# A minibinder against a Burkholderiales host attachment protein

The binder covered the exposed edge of a β-sheet on a host attachment protein from Burkholderiales, together with the face of a neighbouring helix. The sheet offered backbone hydrogen bonds and small or aromatic nonpolar side chains, while the helix presented a mixture of positive and negative charges.

Target sequence, possibly one domain of the protein: MNTQWIVVANAASARIFRRESAKAPLAPVAAFTREESRLHASALGTDRPGSQAADNSQGLTHFEPRSDLHRKEHQRFAKEIARQLDEGLKAGAFGTLTVFASDPFMGELKAELSEAVSQRLKAAHNTDLTHVGIAELERRICDAQSAAL

Starting sequence of the 92-residue binder: SSKKVYTINFDDDDEENDFDYETIVEIGDEFILKAFGQTAIARVEKVEEDEEEDEITFYLKEVDGDEKIRVRLERRPDGDLGLYMFFPNDLQ

The two are predicted to dock like this:
């Protein structure tokens, strides 16, 4: 199988593309995003006191790290991407994998990859390309693949 | 009769999406999907719920085409939704 999958990700969004050969155009495979719940204050409207207990604890409860919650969210997002990659590999959908991801999310993603998927990883670039449009993305991917020779 | 239409935008995190995890989606409802710089309309053919993973998968067929699309919702512990879209039939 010469089909390549390319992952473009950060901790909040990801896209997977496929390419049948180095000269073929990118085709979409999957998109991932996170959406803040539409459970807005109006939906929960009359709940008033809640967070006030945290104010009275001299900040000890404030020191429960928000970074720990964000790390768990990043790990869960990375797990979903890794699950899609594993499903694709088991289905025979690709032979090689290239990843462009922000640092430190690249580390999170690699930690979640199955051994089988990890063995297909040909290149890992610590570059966040999630905001790059498709035409420029094709150029950036092409340039990165040429440099790897 | 009275089908529902839901919009999901994968290209712009700031654009509002039309439902939450408690929204009841039925066979025959439609999704307007904005992704990869394109917009597609797809109709729900099957709904599959995974209570252990707190996920719902919608199996969609493009209204004016042959594409099959899966959309998955994941409920996160903090109340946010994970939204995922897949093109499994294009992988041949």
């Amino acid at each position: 199988m010469n089909t390549q999958w390319i992952v473009v990700a950060n901790a909040a969004s990801a896209r997977i593309f496929r390419r049948e050969s180095a000269k073929a155009p990118l085709a979409p495979v999957a998109a991932f995003t996170r959406e803040e719940s539409r459970l807005h204050a109006s939906a929960l409207g009359t709940d008033r006191p809640g967070s006030q207990a945290a104010d009275n604890s001299q900040g000890l409860t404030h020191f429960e790290p928000r970074s720990d919650l964000h790390r768990k969210e990043h790990q869960r997002f990375a797990k979903e991407i890794a699950r899609q990659l594993d499903e694709g590999l088991k289905a025979g959908a690709f032979g090689t994998l290239t990843v462009f991801a922000s640092d430190p999310f690249m580390g999170e993603l690699k930690a979640e990859l199955s051994e089988a998927v990890s063995q297909r990883l040909k290149a890992a670039h610590n570059t966040d390309l999630t905001h790059v449009g498709i035409a420029e993305l094709e150029r950036r991917i092409c340039d990165a693949q040429s440099a790897a020779l | 009769s009275s089908k529902k239409v839901y919009t999901i935008n994968f290209d712009d995190d700031d654009e509002e999406n039309d439902f939450d995890y408690e929204t009841i989606v039925e066979i025959g409802d439609e999704f307007i999907l904005k992704a990869f710089g394109q917009t597609a309309i797809a109709r729900v053919e099957k709904v599959e719920e995974d209570e252990e993973e707190d996920e719902i998968t919608f199996y969609l067929k493009e209204v004016d085409g042959d594409e099959k699309i899966r959309v998955r919702l994941e409920r996160r512990p903090d109340g946010d939704l994970g939204l995922y879209m897949f093109f499994p039939n294009d992988l041949q």

The binder's sixth strand paired with the target's edge strand from Val29 to Glu35, and its fifth strand faced the helix. All structures and outcomes here were computed, and none was tested experimentally. Each candidate was made from the incumbent, the best design so far, and compared with it.

## The pairing strand and the C-terminal loop

With D90A in place, the binder was predicted to outperform the starting design. Binder Asp90 had only grazed target Arg18, whereas alanine rested against target Val29. A methyl group probably suited this nonpolar spot better than a carboxylate, which is costly to strip of water. D90A was carried forward.

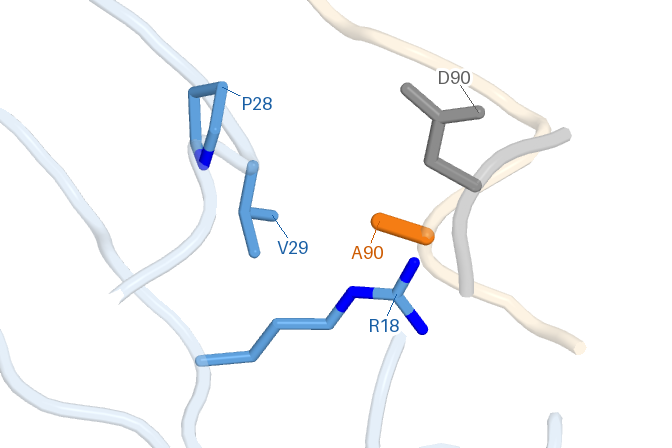
D90A beside target Arg18, Pro28 and Val29, with the old side chain gray, the new one orange and target residues blue. In every panel, a dashed line is a polar contact in that particular model; some don't hold up in repeat predictions, and the text doesn't count them.

When introduced into the incumbent, Y84F improved predicted binding. On the pairing strand, binder Tyr84 had touched target Phe32, Phe77 and Glu80; phenylalanine kept Phe32 and met target Gln84. Binder Met85 and Phe86 also gained packing against target Ala31 and Val29, respectively, so losing the hydroxyl may have let the strand settle more snugly. Y84F was kept.

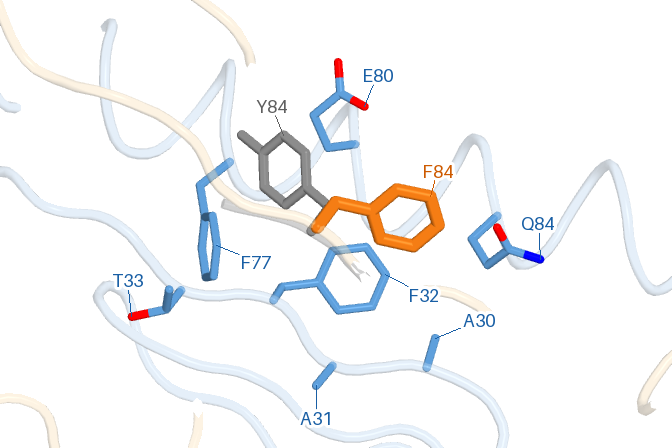
Y84F among target residues including Phe32, Phe77, Glu80 and Gln84.

The F86L variant formed a tighter modelled complex than the incumbent. Leucine retained binder Phe86's contacts with target Val29 and Gln84 but gave up target Ala30. The contacts did not explain the gain, though a smaller nonpolar group may have fitted more easily between strand and helix. This candidate became the incumbent.

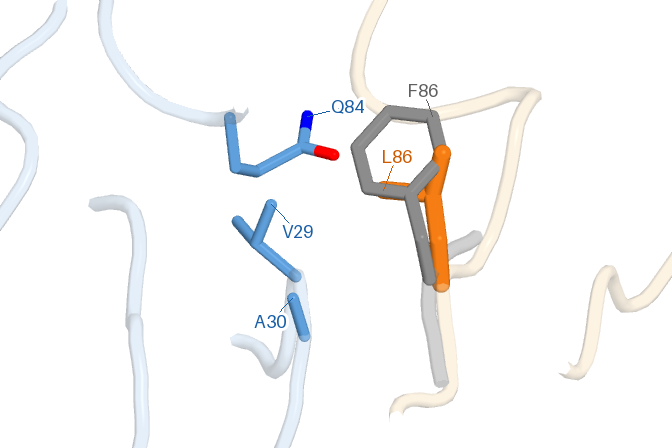
F86L with target Val29, Ala30 and Gln84.

## The acidic loop and the sheet edge

With D18E in place, the binder was predicted to underperform the incumbent. Neither side chain at this loop position held a steady target contact. The pose nevertheless shifted, and binder Arg76 and Asp80 lost their packing against target Arg34 and Glu36, despite new contacts along the pairing strand. Why one extra methylene did this was unclear.

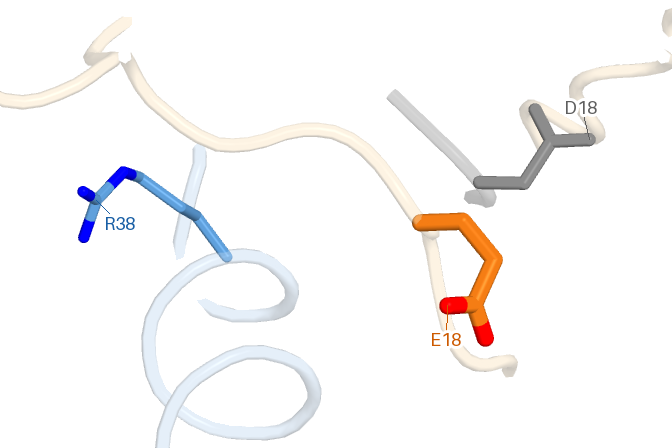
D18E with target Arg38.

Introducing M85G severely impaired predicted binding. Glycine preserved the backbone hydrogen bond to target Ala31 but lost methionine's packing against it, and the pose moved. Glycine's flexibility probably also made the pairing strand less stable.

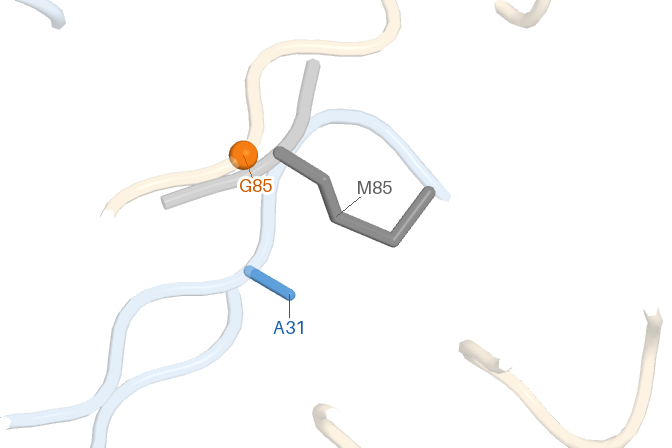
M85G opposite target Ala31.

The complex with D80K+L86H was predicted to be far weaker than the incumbent's. Binder Asp80 had formed a salt bridge with target Arg34 and a hydrogen bond to the backbone of target Ser37; lysine merely lay against Ser37. Binder His86 touched target Ala30 instead of Val29 and Gln84. The charge reversal, the polar ring or both could have been responsible.

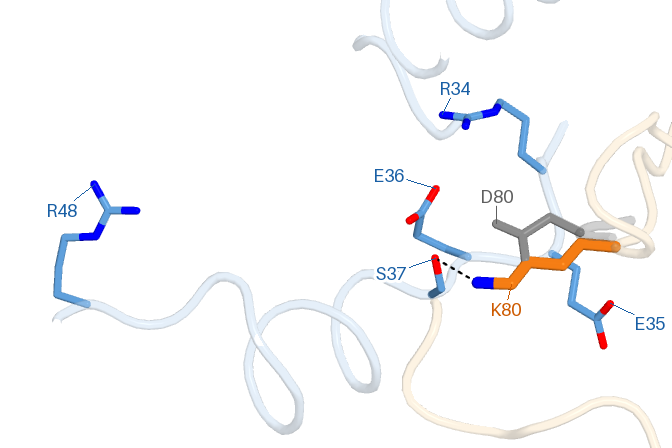
D80K with target Arg34, Glu35, Glu36, Ser37 and Arg48.

With L91M in place, the binder roughly matched the incumbent in the predictions. Like leucine, methionine in this C-terminal loop lay against target Trp5 and Glu87, and it also reached target Gly88. Either nonpolar side chain seemed adequate, and Leu91 stayed.

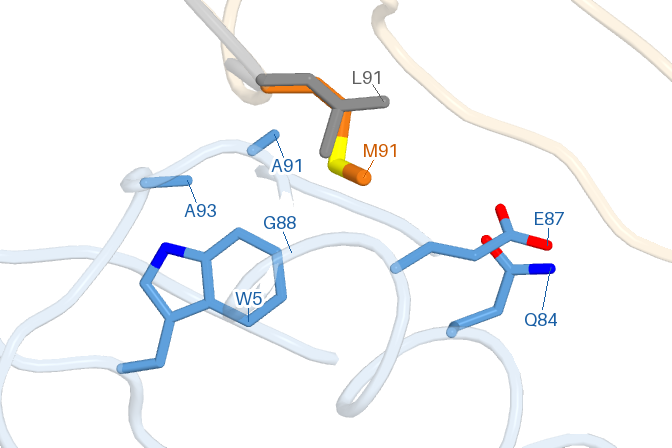
L91M near target Trp5, Glu87 and Gly88.

## Where the sheet meets the helix

Introduced together, E55Y+D80Y impaired predicted binding. On the binder's fourth strand, Tyr55 exchanged a salt bridge with target Arg83 for packing and a hydrogen bond with target Glu80, removing a like-charge pairing. Binder Tyr80 lost aspartate's polar contacts and found no steady partner, and the pose shifted. Both candidates that replaced Asp80 thus fared worse, although neither isolated its contribution.

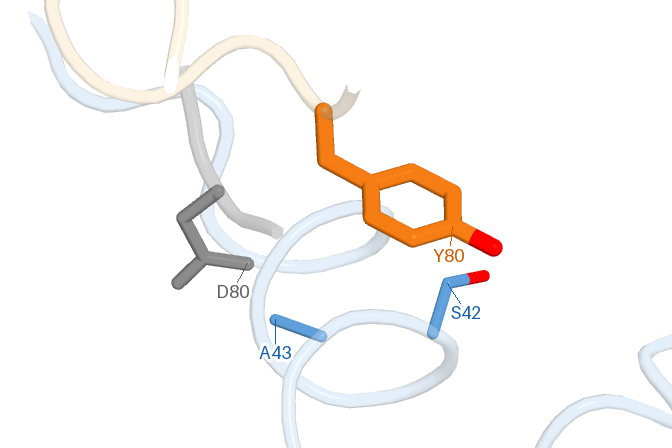
D80Y with target Ser42 and Ala43, the old binder laid onto the new pose.

The F84V variant was computed to bind less tightly than the incumbent. Valine still touched target Phe32 but met target Glu80 in place of Gln84. Although valine suits β-strands, it probably covered the target's aromatic ring less fully than phenylalanine had.

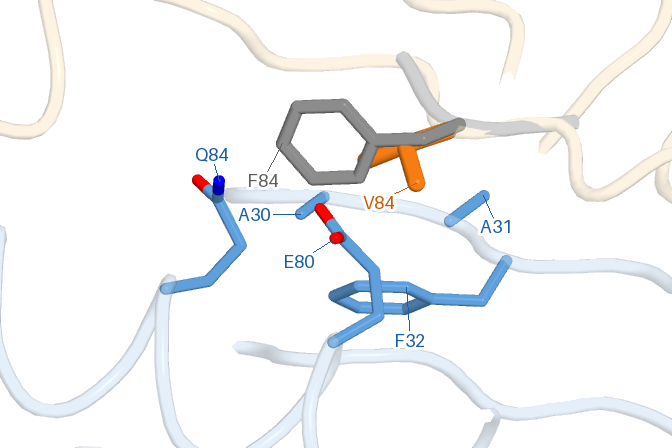
F84V near target Phe32, Glu80 and Gln84.

## The flanking loops and the helix-facing strand

With A90L in place, the binder fell far below the incumbent in predicted binding. Alanine's contact with target Val29 gave way to a glancing approach to target Pro28. The pose shifted, and packing against target Arg34, Glu35 and Glu36 was lost at the opposite end of the strand. Leucine was probably too bulky for the site.

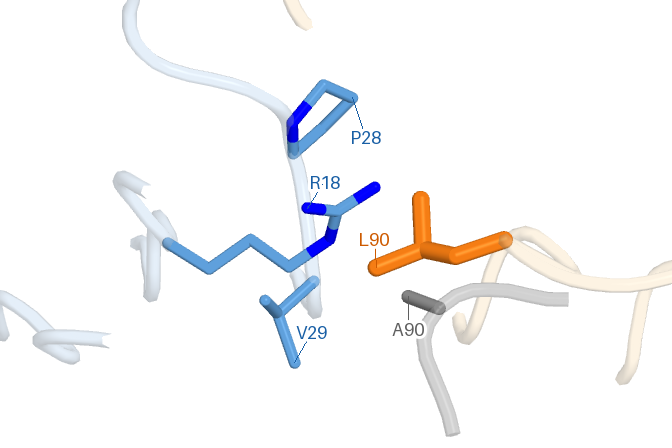
A90L with target Arg18, Pro28 and Val29, the old binder laid onto the new pose.

When introduced into the incumbent, F19D sharply weakened predicted binding. Neither residue at this loop position touched the target steadily, yet the pose moved and binder Asp80 lost its hold on target Glu36 and Ser37. The effect was presumably indirect: another charge in an already acidic loop, replacing a hydrophobic group, may have altered the binder's own shape.

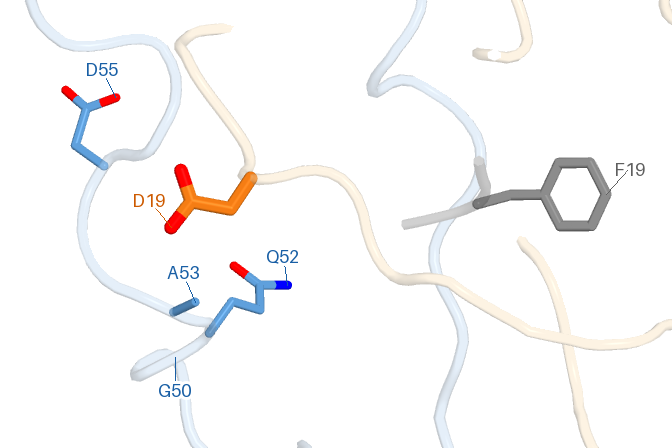
F19D with target Gly50, Gln52, Ala53 and Asp55, the old binder laid onto the new pose.

The modelled complex with R76W+A90E was much weaker than the incumbent's. Binder Trp76 kept arginine's packing against target Arg34 and Arg76 and added target Phe77. Binder Glu90 left target Val29 for a salt bridge with target Arg18, while binder Leu86 and Leu91 lost target Val29 and Trp5, respectively. The lost nonpolar packing may have outweighed the gains, but neither substitution could be blamed alone.

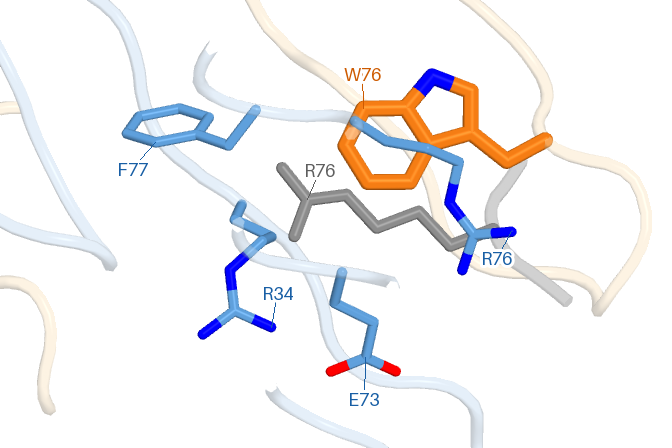
R76W with target Arg34, Glu73, Arg76 and Phe77.

With F36I+G79L in place, the binder was predicted to do far worse than the incumbent. Binder Phe36 had reached from a loop onto target Arg15, Phe17, Pro28, Ala30 and Ala31, while binder Gly79 had just brushed target Ser37. The variant could not be placed reliably, so its contacts were unknown. Removing the broad ring and crowding the start of the pairing strand were both plausible causes.

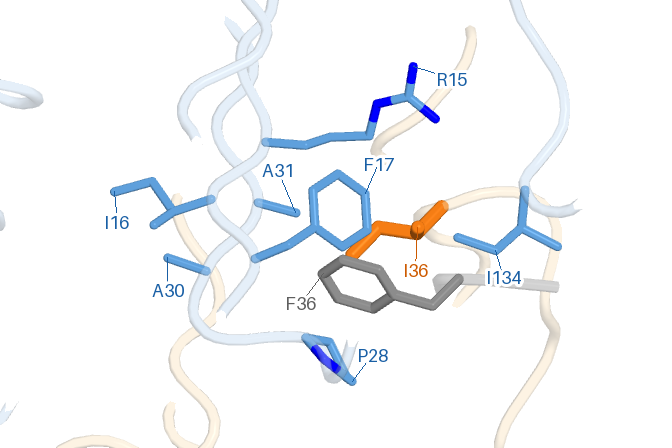
F36I with target residues including Arg15, Phe17, Pro28, Ala30 and Ala31.

Introducing F19V+R76Y improved predicted binding. Binder Val19, like phenylalanine, had no steady target contact. Binder Tyr76 removed a positive charge beside target Arg34, kept the packing against target Arg34 and Arg76, and added target Glu73 and Phe77. Binder Asp80 also gained a hydrogen bond to target His40. A neutral ring plausibly suited this arginine-flanked patch, but tyrosine was never tested alone, and tryptophan had made similar contacts in a losing pair. Both substitutions were carried forward.

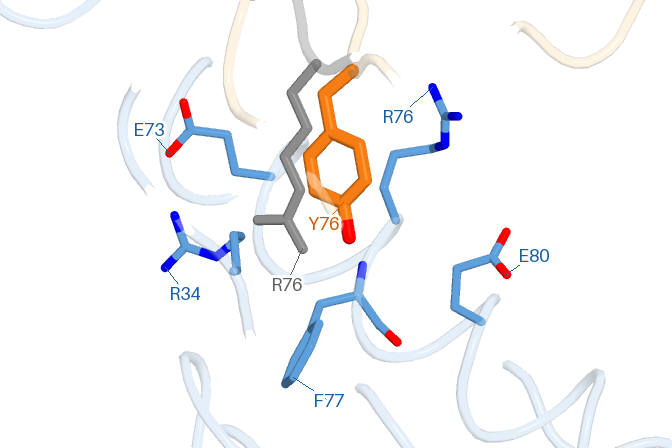
R76Y with target Arg34, Glu73, Arg76, Phe77 and Glu80.

## The charged rim

The E74L variant was expected to bind less tightly than the incumbent. On the fifth strand, binder Glu74 had formed a salt bridge with target Arg76 while lying close to the like-charged target Glu80. Leucine kept only the packing against Glu80, and the hydrogen bond to target His40 also disappeared. The salt bridge was apparently worth more than relief from the repulsion.

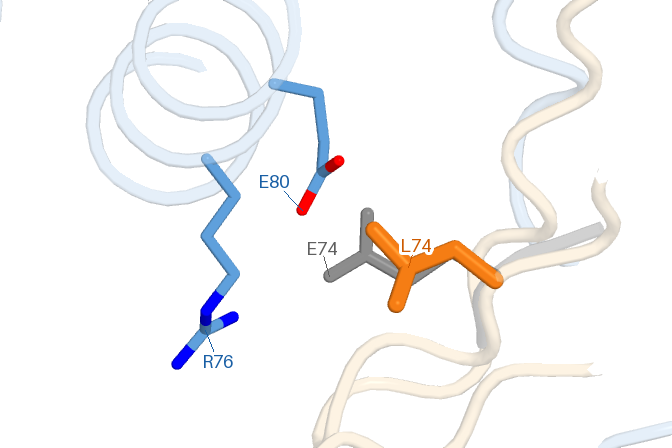
E74L with target Arg76 and Glu80.

With E53N in place, the binder was predicted to be about level with the incumbent. Both side chains only skimmed target Arg76 from a loop, so the charge seemed to matter little. The bond from binder Asp80 to target His40 was again lost, here without evident cost. Glu53 stayed.

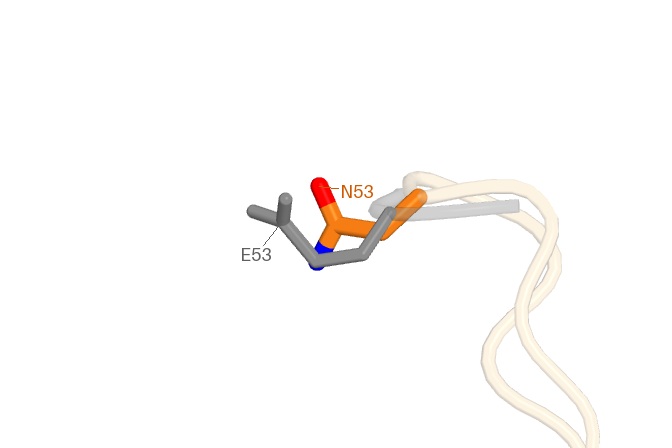
E53N, with no target residue close enough to be drawn.

When introduced into the incumbent, E16P left predicted binding essentially unchanged. Binder Glu16 had formed a salt bridge with target Arg38, whereas proline scarcely reached target Glu35, and the bond to target His40 was absent too. This loop salt bridge may have been too exposed to water to contribute much. E16P was not adopted.

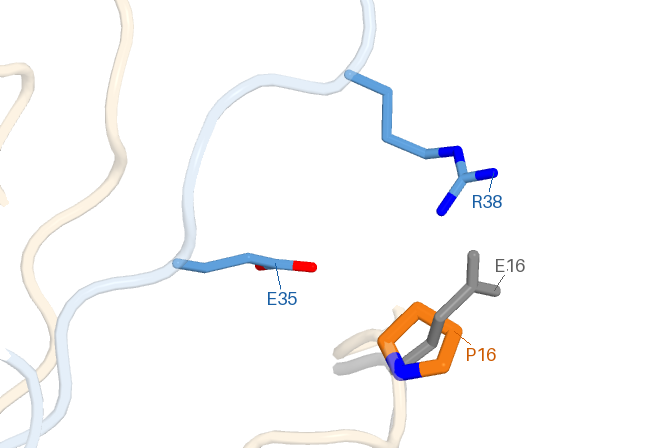
E16P with target Glu35 and Arg38.

## The whole interface

The best design combined F19V+R76Y+Y84F+F86L+D90A. It was predicted to bind far better than the starting design, and its interface was modelled with confidence.

Final sequence: SSKKVYTINFDDDDEENDVDYETIVEIGDEFILKAFGQTAIARVEKVEEDEEEDEITFYLKEVDGDEKIRVRLERYPDGDLGLFMLFPNALQ

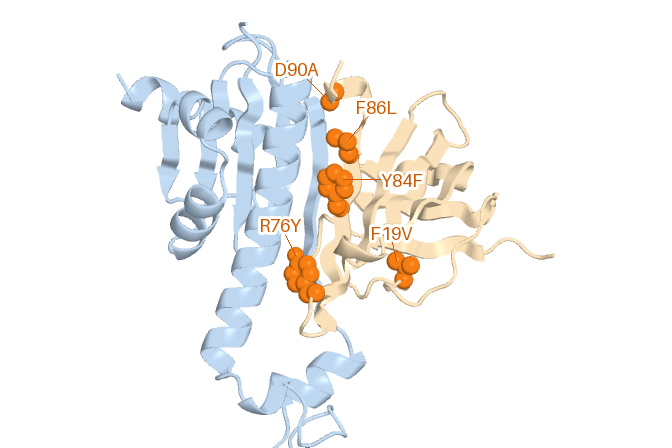
The final complex, with the target pale blue, the binder pale orange and side chains that differ from the start as orange spheres.

The predictions favored a binder whose Leu81, Leu83, Met85 and Phe87 paired through their backbones with target Glu35, Thr33, Ala31 and Val29. Around that strand they preferred nonpolar side chains of particular sizes: phenylalanine at binder position 84 against target Phe32, and leucine at 86 and alanine at 90 against target Val29. Either leucine or methionine served at binder position 91, against target Trp5.

Toward the helix, they favored an acid at binder position 74 facing target Arg76. Support for binder Tyr76 near target Phe77, binder Asp80 beside target Arg34 and binder Phe36 on the sheet face came only from paired substitutions. The charges at binder positions 16 and 53 appeared dispensable.

The single substitutions most strongly disfavored were glycine at binder position 85, leucine at 90 and aspartate at 19, followed by valine at 84, leucine at 74 and glutamate at 18. Positions 18 and 19 affected predicted binding without steadily touching the target, so the safer choice there was to keep Asp18 and a hydrophobic residue at 19.